Nanobody mutations against an AlpA family transcriptional regulator

The surface this nanobody covers on its target, an AlpA family transcriptional regulator, is made of two helical stretches and the loops that follow them. It mixes polar and charged side chains with a few aromatic and aliphatic ones.

The target sequence is: MPNSSQDGDTLINKQTVSFKVGFGKTKLAEMVKNNQFPQPIRFSQNCIRWRLSEVNQWIEEQAATRNIQGGNE

The starting nanobody is: QVQLQESGGGLVQAGGSLRLSCAASGNDSRPAAMGWYRQAPGKERELVASIMWNGVTKYADSVKGRFTISRDNAKNTVYLQMNSLKPEDTAVYYCAALYGYVPPSRFDKEENYDYWGQGTQVTVSS

Structure prediction before any mutation:
């Protein structure tokens, strides 16, 4: 699967991020607020975007941590 | 503005135990990670233990098996249970909190921690 840094990045909106990560918009906003998801780029109050590469990297990082969680609950 | 309040330090005999607490306040958001660093006289500050919001932990090799970090997300509080204390554990212990996203591979890096407590002295006598 070619996914290189030469592809140039794409800015995606909240709806697209929500579909890619499988969380509703309310959960996504909560995660952003609580530093659990990459911060968006804010062009205006109602125009926020994420870099696609950062969203994809976040997905990979969550998959990578499923077997190494060792914190107490 | 985030403030960190440490408690639980003190003087203890070698082989003893202490439990440190640190509560973060002043922000409605939750930190991505919290942790403990320590600095002994004449030495650089070093990681002791850190914990991410999702439970991933990191420990210094010198404390593995003896110290346990845990958290209470509802209170934005982190704890450090220190067992089998040795004189070389003597140091000022600083609580630190990271507000901002970092990946699991970098949450233990000192330069990413934005807020620091005043420190609490732990002294282990032989």
């Amino acid at each position: 699967m070619p996914n290189s840094s030469q592809d140039g990045d794409t800015l995606i909106n909240k709806q697209t991020v929500s579909f890619k990560v499988g969380f509703g918009k309310t959960k996504l906003a909560e995660m952003v607020k609580n530093n659990q998801f990459p911060q968006p780029i804010r062009f205006s109050q109602n125009c926020i975007r994420w870099r696609l590469s950062e969203v994809n990297q976040w997905i990979e990082e969550q998959a990578a941590t499923r077997n190494i969680q060792g914190g107490n609950e | 503005q985030v403030q960190l309040q440490e408690s639980g330090g003190g003087l203890v005999q070698a082989g003893g135990s202490l439990r440190l607490s640190c509560a973060a306040s002043g922000n409605d958001s939750r930190p991505a990670a919290m942790g403990w660093y320590r600095q002994a006289p004449g030495k650089e500050r070093e990681l002791v233990a850190s914990i991410m919001w999702n439970g991933v932990t990191k420990y210094a090799d010198s404390v593995k098996g003896r110290f346990t970090i845990s958290r209470d997300n509802a209170k934005n509080t982190v704890y450090l249970q220190m067992n089998s204390l040795k004189p070389e554990d003597t140091a000022v212990y600083y609580c630190a909190a990271l507000y901002g996203y970092v990946p699991p591979s970098r949450f233990d890096k000192e330069e990413n921690y934005d807020y620091w407590g005043q420190g609490t002295q732990v002294t282990v006598s032989s």

Every structure here is computed, and every verdict on binding is drawn from those models rather than measured. Residues are numbered sequentially along each chain, not by an antibody scheme. Each candidate is made from the baseline, the best design so far, and compared with it.

Is N54L affinity-enhancing, affinity-reducing or affinity-neutral? Affinity-reducing, by prediction. The binder's Asn54, in CDR2, only grazes the target's Gln62, Thr65 and Gln69. With leucine the complex cannot be modelled reliably, so the new contacts are unknown, but a hydrophobic side chain may suit these polar neighbours poorly.

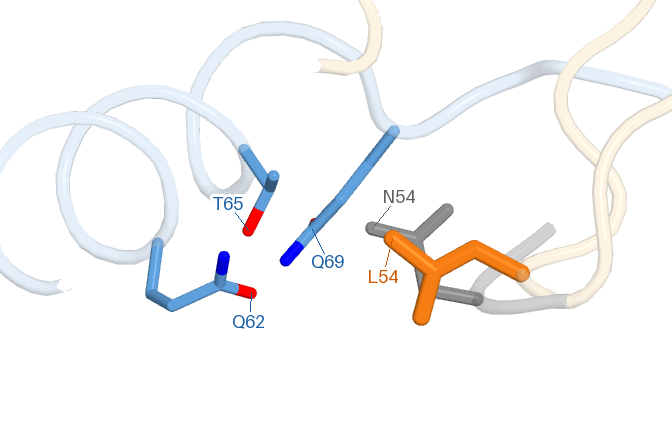
N54L beside the target's Gln62, Thr65 and Gln69, with the old side chain gray, the new one orange and target residues blue. Throughout, dashed lines are the polar contacts of just the one model drawn; the text follows the consensus of the predictions, so the two can differ.

How does Y101E rate as a change to binding? Most likely harmful, the models suggest. Tyr101 in CDR3 rests against the target's Gln36, Phe37, Pro38 and Trp58 and hydrogen-bonds to its Glu61. The glutamate candidate yields no trustworthy placement, plausibly because it removes a ring from a largely nonpolar patch and brings a negative charge near Glu61.

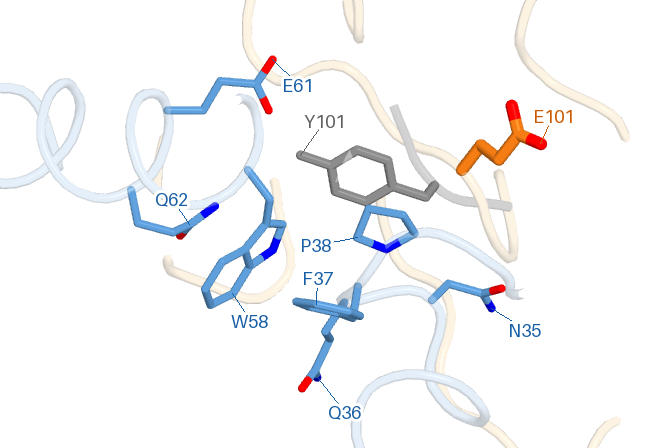
Y101E, laid onto the earlier design's pose, with the target's Asn35 to Pro38, Trp58 and Glu61.

Is predicted binding lower or higher after V56L? Neither; it is essentially the same. Val56 in CDR2 touches the target's Thr65, whereas leucine reaches Ile68 instead. One small hydrophobic contact seems to replace another, and valine stays.

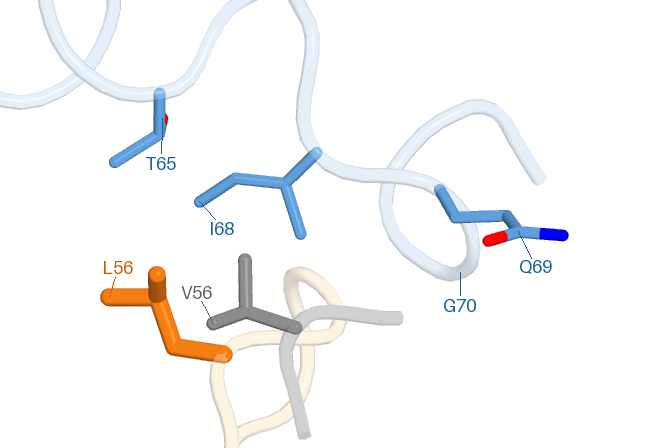
V56L with the target's Thr65, Ile68, Gln69 and Gly70.

Which category fits G100R/Y101F? It is predicted to enhance affinity and becomes the baseline. In CDR3, Gly100 makes a backbone hydrogen bond to the target's Asn35, which Arg100 merely brushes. Phe101 gives up the hydrogen bond to Glu61, keeps the tyrosine's packing and adds Asn35. Those hydrogen bonds therefore look dispensable, though neither mutation can be credited alone.

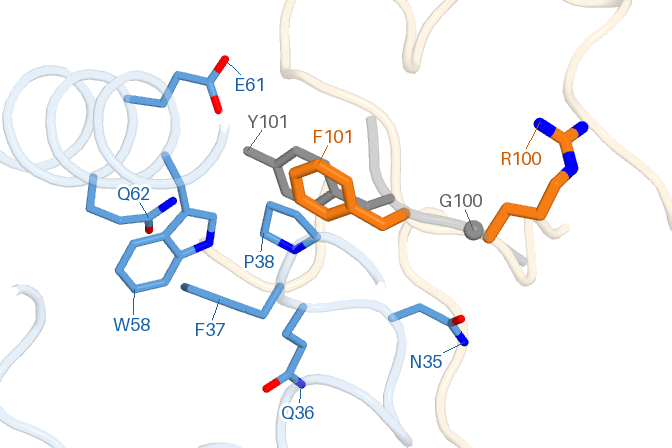
G100R/Y101F with the target's Asn35 to Pro38, Trp58 and Glu61.

Does W53F/R100E help or harm binding? It is expected to do great harm. Phe53 in CDR2 meets the target's Gln36 as tryptophan does, and Glu100 stays as marginal to Asn35 as arginine. The contacts do not explain the loss, which could come from the smaller ring, the reversed charge or both.

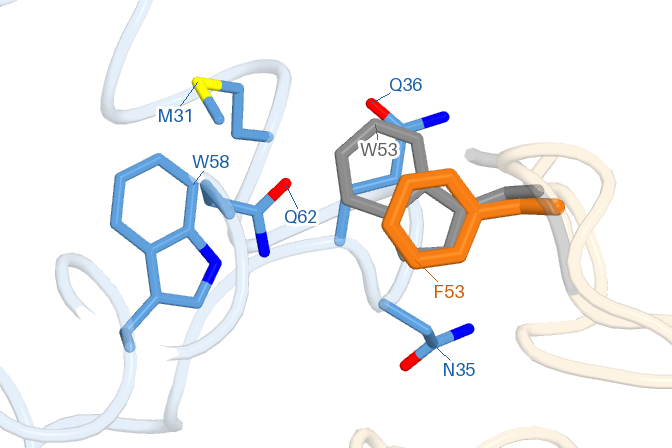
W53F with the target's Met31, Asn35, Gln36, Trp58 and Gln62.

Does W53F alone lower or raise binding? It lowers predicted binding, though less than the pair does. The contact with the target's Gln36 persists, so tryptophan's advantage may lie in its broader surface. The comparison also suggests that Glu100 adds a penalty of its own. The baseline keeps Trp53 and Arg100.

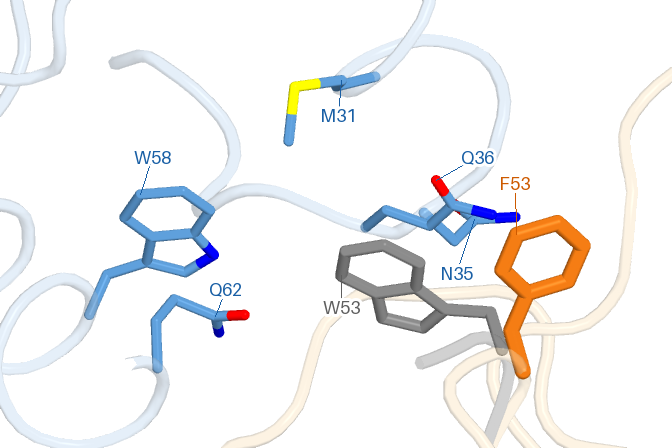
W53F with the target's Gln36 and nearby Met31, Asn35, Trp58 and Gln62.

How should P104L be classed? As affinity-enhancing in the models, and it is carried forward. In the baseline, Pro104 of CDR3 lies against the target's Glu61. Leucine keeps that contact, reaches Thr65 and forms a backbone hydrogen bond to Glu61. Proline has no backbone NH to donate, so supplying one probably contributes, along with the added packing.

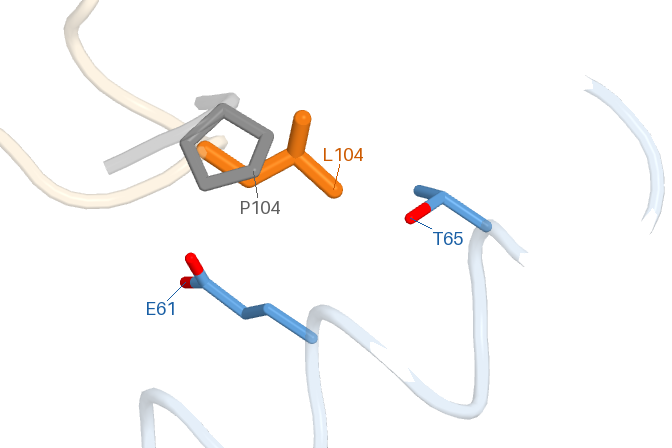
P104L with the target's Glu61 and Thr65.

What rating does R30H/Y99W earn? Most likely neutral for predicted binding, so neither mutation is kept. Like arginine, His30 in CDR1 leans on the target's Asn34 and makes backbone hydrogen bonds to Asn34 and Asn35. Such bonds may depend little on the side chain. Position 99 in CDR3 only skims Asn35 with either ring.

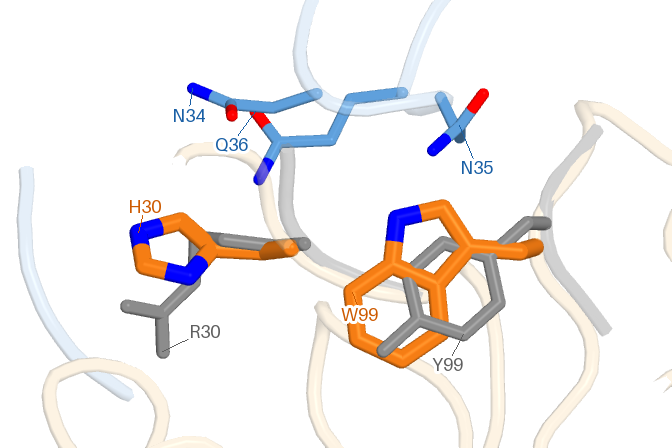
R30H/Y99W with the target's Asn34, Asn35 and Gln36.

Is binding weaker or stronger with P31L/L104K? Far weaker, by prediction. In the baseline, Pro31 of CDR1 lightly touches the target's Asn35, while Leu104 engages Glu61 and Thr65. The candidate has no dependable modelled arrangement. Losing proline might loosen CDR1, or lysine might pack poorly despite the acidic neighbour, but the effects cannot be separated.

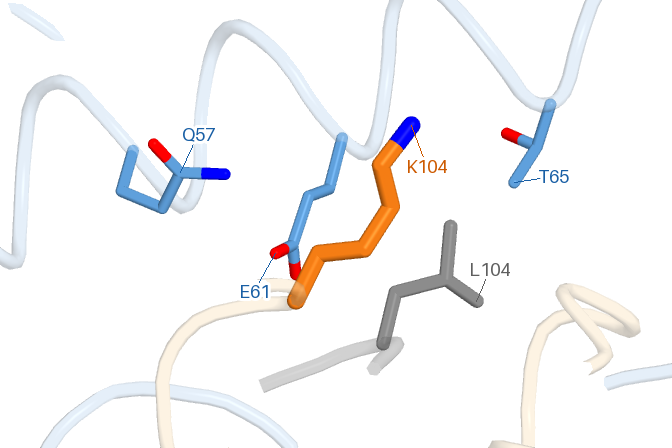
L104K with the target's Gln57, Glu61 and Thr65.

Does F101I enhance affinity, reduce it or leave it alone? It reduces predicted affinity. The binder's Ile101 still touches the target's Gln36 and Phe37 but loses Asn35, Pro38 and Trp58. Hydrophobicity alone seems insufficient here: a flat ring spans the patch, and a shorter, branched side chain does not.

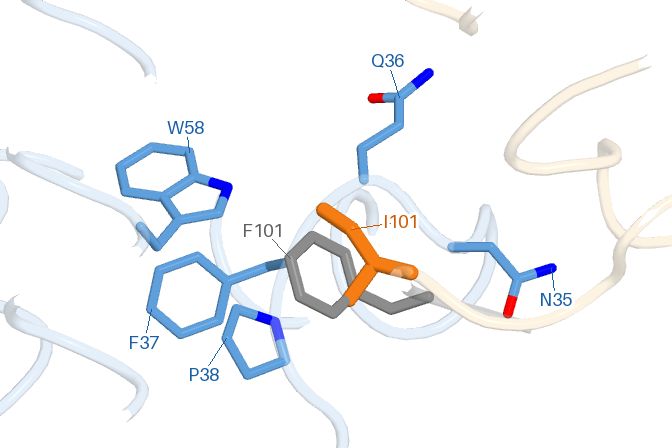
F101I with the target's Asn35 to Pro38 and Trp58.

Is S29R beneficial, harmful or neutral? Most likely harmful to modelled binding. Serine and arginine at this CDR1 position both sit against the target's Lys33. The arginine gains no partner, and its bulk or its positive charge beside the lysine may be the cost.

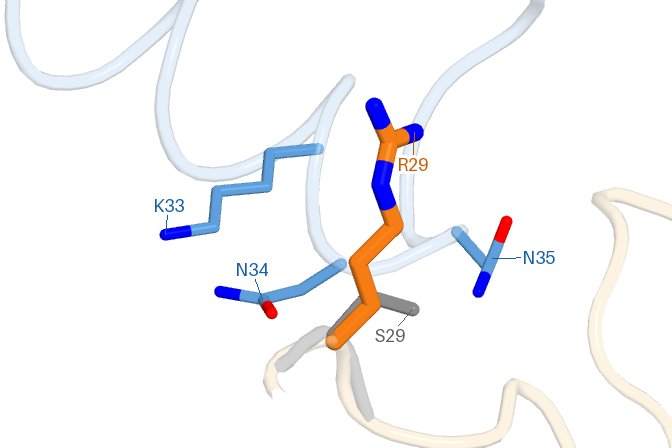
S29R with the target's Lys33, Asn34 and Asn35.

Does binding fall or rise with V56Y/R100Y? Neither; the prediction is about level. Tyr56 covers the target's Thr65 and Ile68, as valine does in this baseline. Tyr100 exchanges a faint touch on Asn35 for packing against Gln39, and the binder's Asn54 gains a hydrogen bond to Thr65. The new contacts bring no net benefit, and the baseline stands.

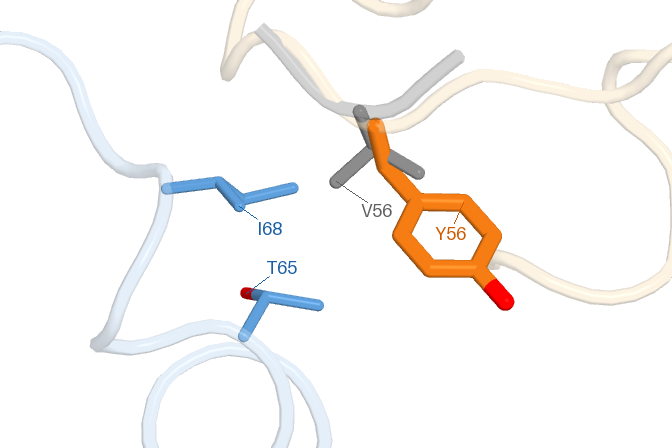
V56Y with the target's Thr65 and Ile68.

What is the category for D28S? Affinity-neutral, as computed. Either residue at this CDR1 position makes only glancing contact with the target's Lys33 and Asn34. The aspartate's charge apparently gains little from the nearby lysine, and the mutation is not adopted.

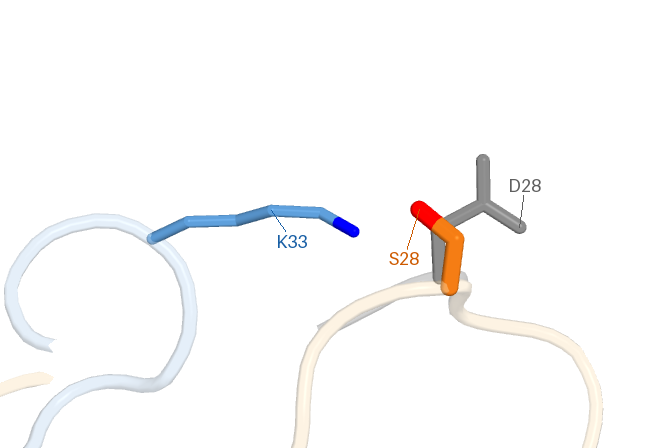
D28S with the target's Lys33.

How does M52Y rate? Most likely beneficial to predicted binding, and it joins the baseline. Met52 in CDR2 has no consistent target contact, and tyrosine only just reaches the target's Glu61. Elsewhere, the binder's Trp53 gains packing against Gln62 and Asn54 hydrogen-bonds to Thr65, while Leu104 loses its contact with Thr65. The benefit may be indirect, with the ring settling CDR2 against the helix.

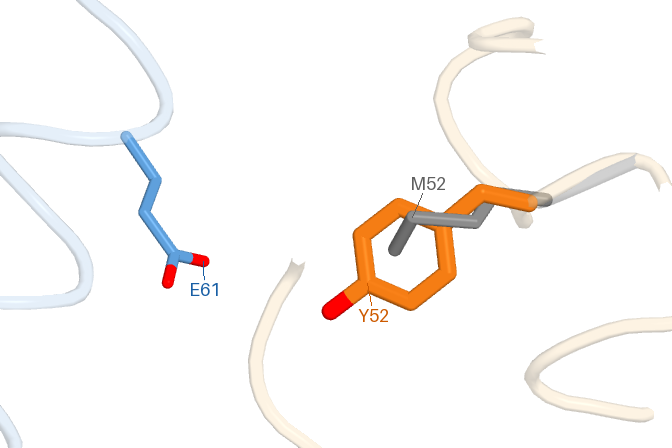
M52Y with the target's Glu61.

Is binding lower or higher after S29V/L104Y? Much lower, the models predict. Val29 touches the target's Lys33 as serine does. Tyr104 keeps the backbone hydrogen bond and packing with Glu61 and also reaches Thr65. These contacts offer no explanation for the drop, and neither mutation can be singled out.

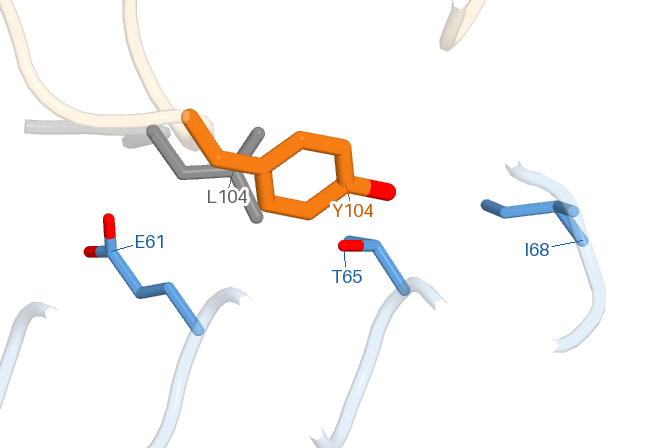
L104Y with the target's Glu61, Thr65 and Ile68.

Where does P103A fall: enhancing, reducing or neutral? Neutral for predicted affinity. In this baseline, Pro103 of CDR3 only grazes the target's Gln57 and Glu61, and alanine does likewise. The proline ring seems unnecessary, but removing it gains nothing, so it stays.

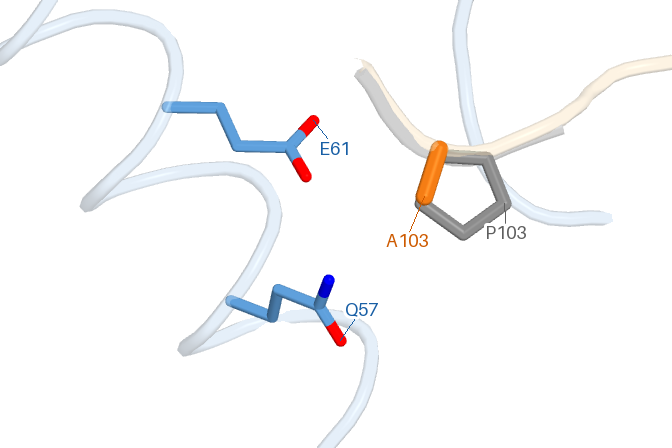
P103A with the target's Gln57 and Glu61.

Does P103Y help or harm binding? Most likely neither, by prediction. Where proline hardly makes contact, Tyr103 lies against the target's Glu54, Gln57 and Glu61 and hydrogen-bonds to the backbone of Glu54. The cost of stripping water from these polar groups may offset the gain. The baseline is unchanged.

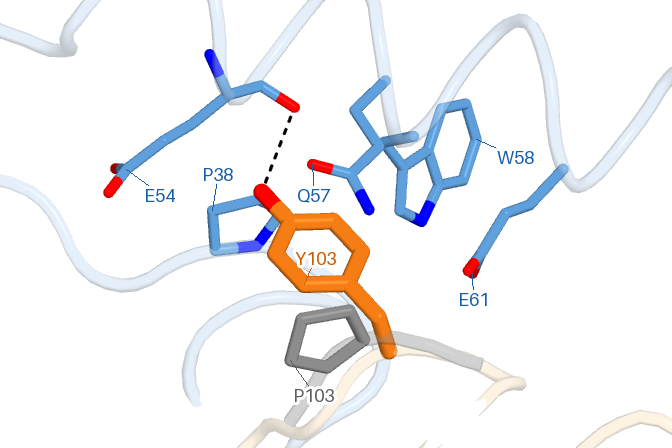
P103Y with the target's Pro38, Glu54, Gln57, Trp58 and Glu61.

The best design overall carries M52Y/G100R/Y101F/P104L. It is predicted to bind far better than the starting nanobody, and its interface is modelled with confidence.

Its sequence is: QVQLQESGGGLVQAGGSLRLSCAASGNDSRPAAMGWYRQAPGKERELVASIYWNGVTKYADSVKGRFTISRDNAKNTVYLQMNSLKPEDTAVYYCAALYRFVPLSRFDKEENYDYWGQGTQVTVSS

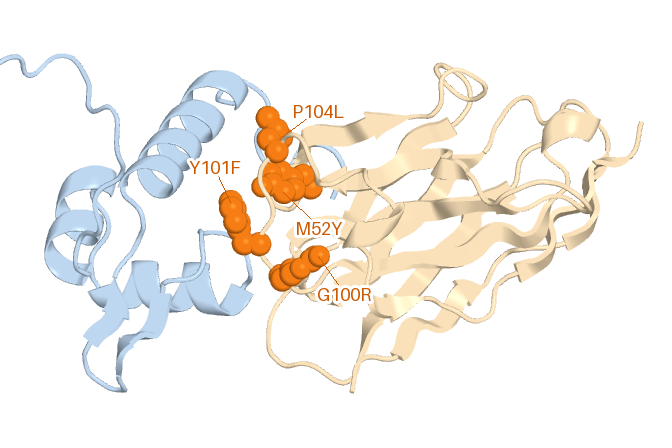
The whole final complex, with the target pale blue, the binder pale orange and side chains that differ from the start shown as orange spheres.

What does this target want from a binder? The predictions favor an aromatic ring at binder position 101, spread across the target's Asn35 to Pro38 and Trp58. They favor leucine over proline at 104, with a backbone hydrogen bond to Glu61. In CDR2 they favor Trp53 against Gln36 and Gln62, a polar Asn54 near Thr65, and Tyr52, whose role seems indirect. CDR1 holds the target's Lys33 to Asn35 through a small Ser29, backbone bonding at position 30 and packing by Ala32. The framework's Arg71 forms a salt bridge, and its Asn73 a hydrogen bond, with the target's Glu73, though no candidate tests either.

Binder positions 28, 56 and 103 tolerate the mutations tried, as do 30 and 99 changed together. The predictions argue against glutamate or isoleucine at 101, leucine at 54, phenylalanine at 53, arginine at 29 and probably glutamate at 100. P31L/L104K and S29V/L104Y are disfavored as pairs. Extra contacts alone do not reliably improve predicted binding.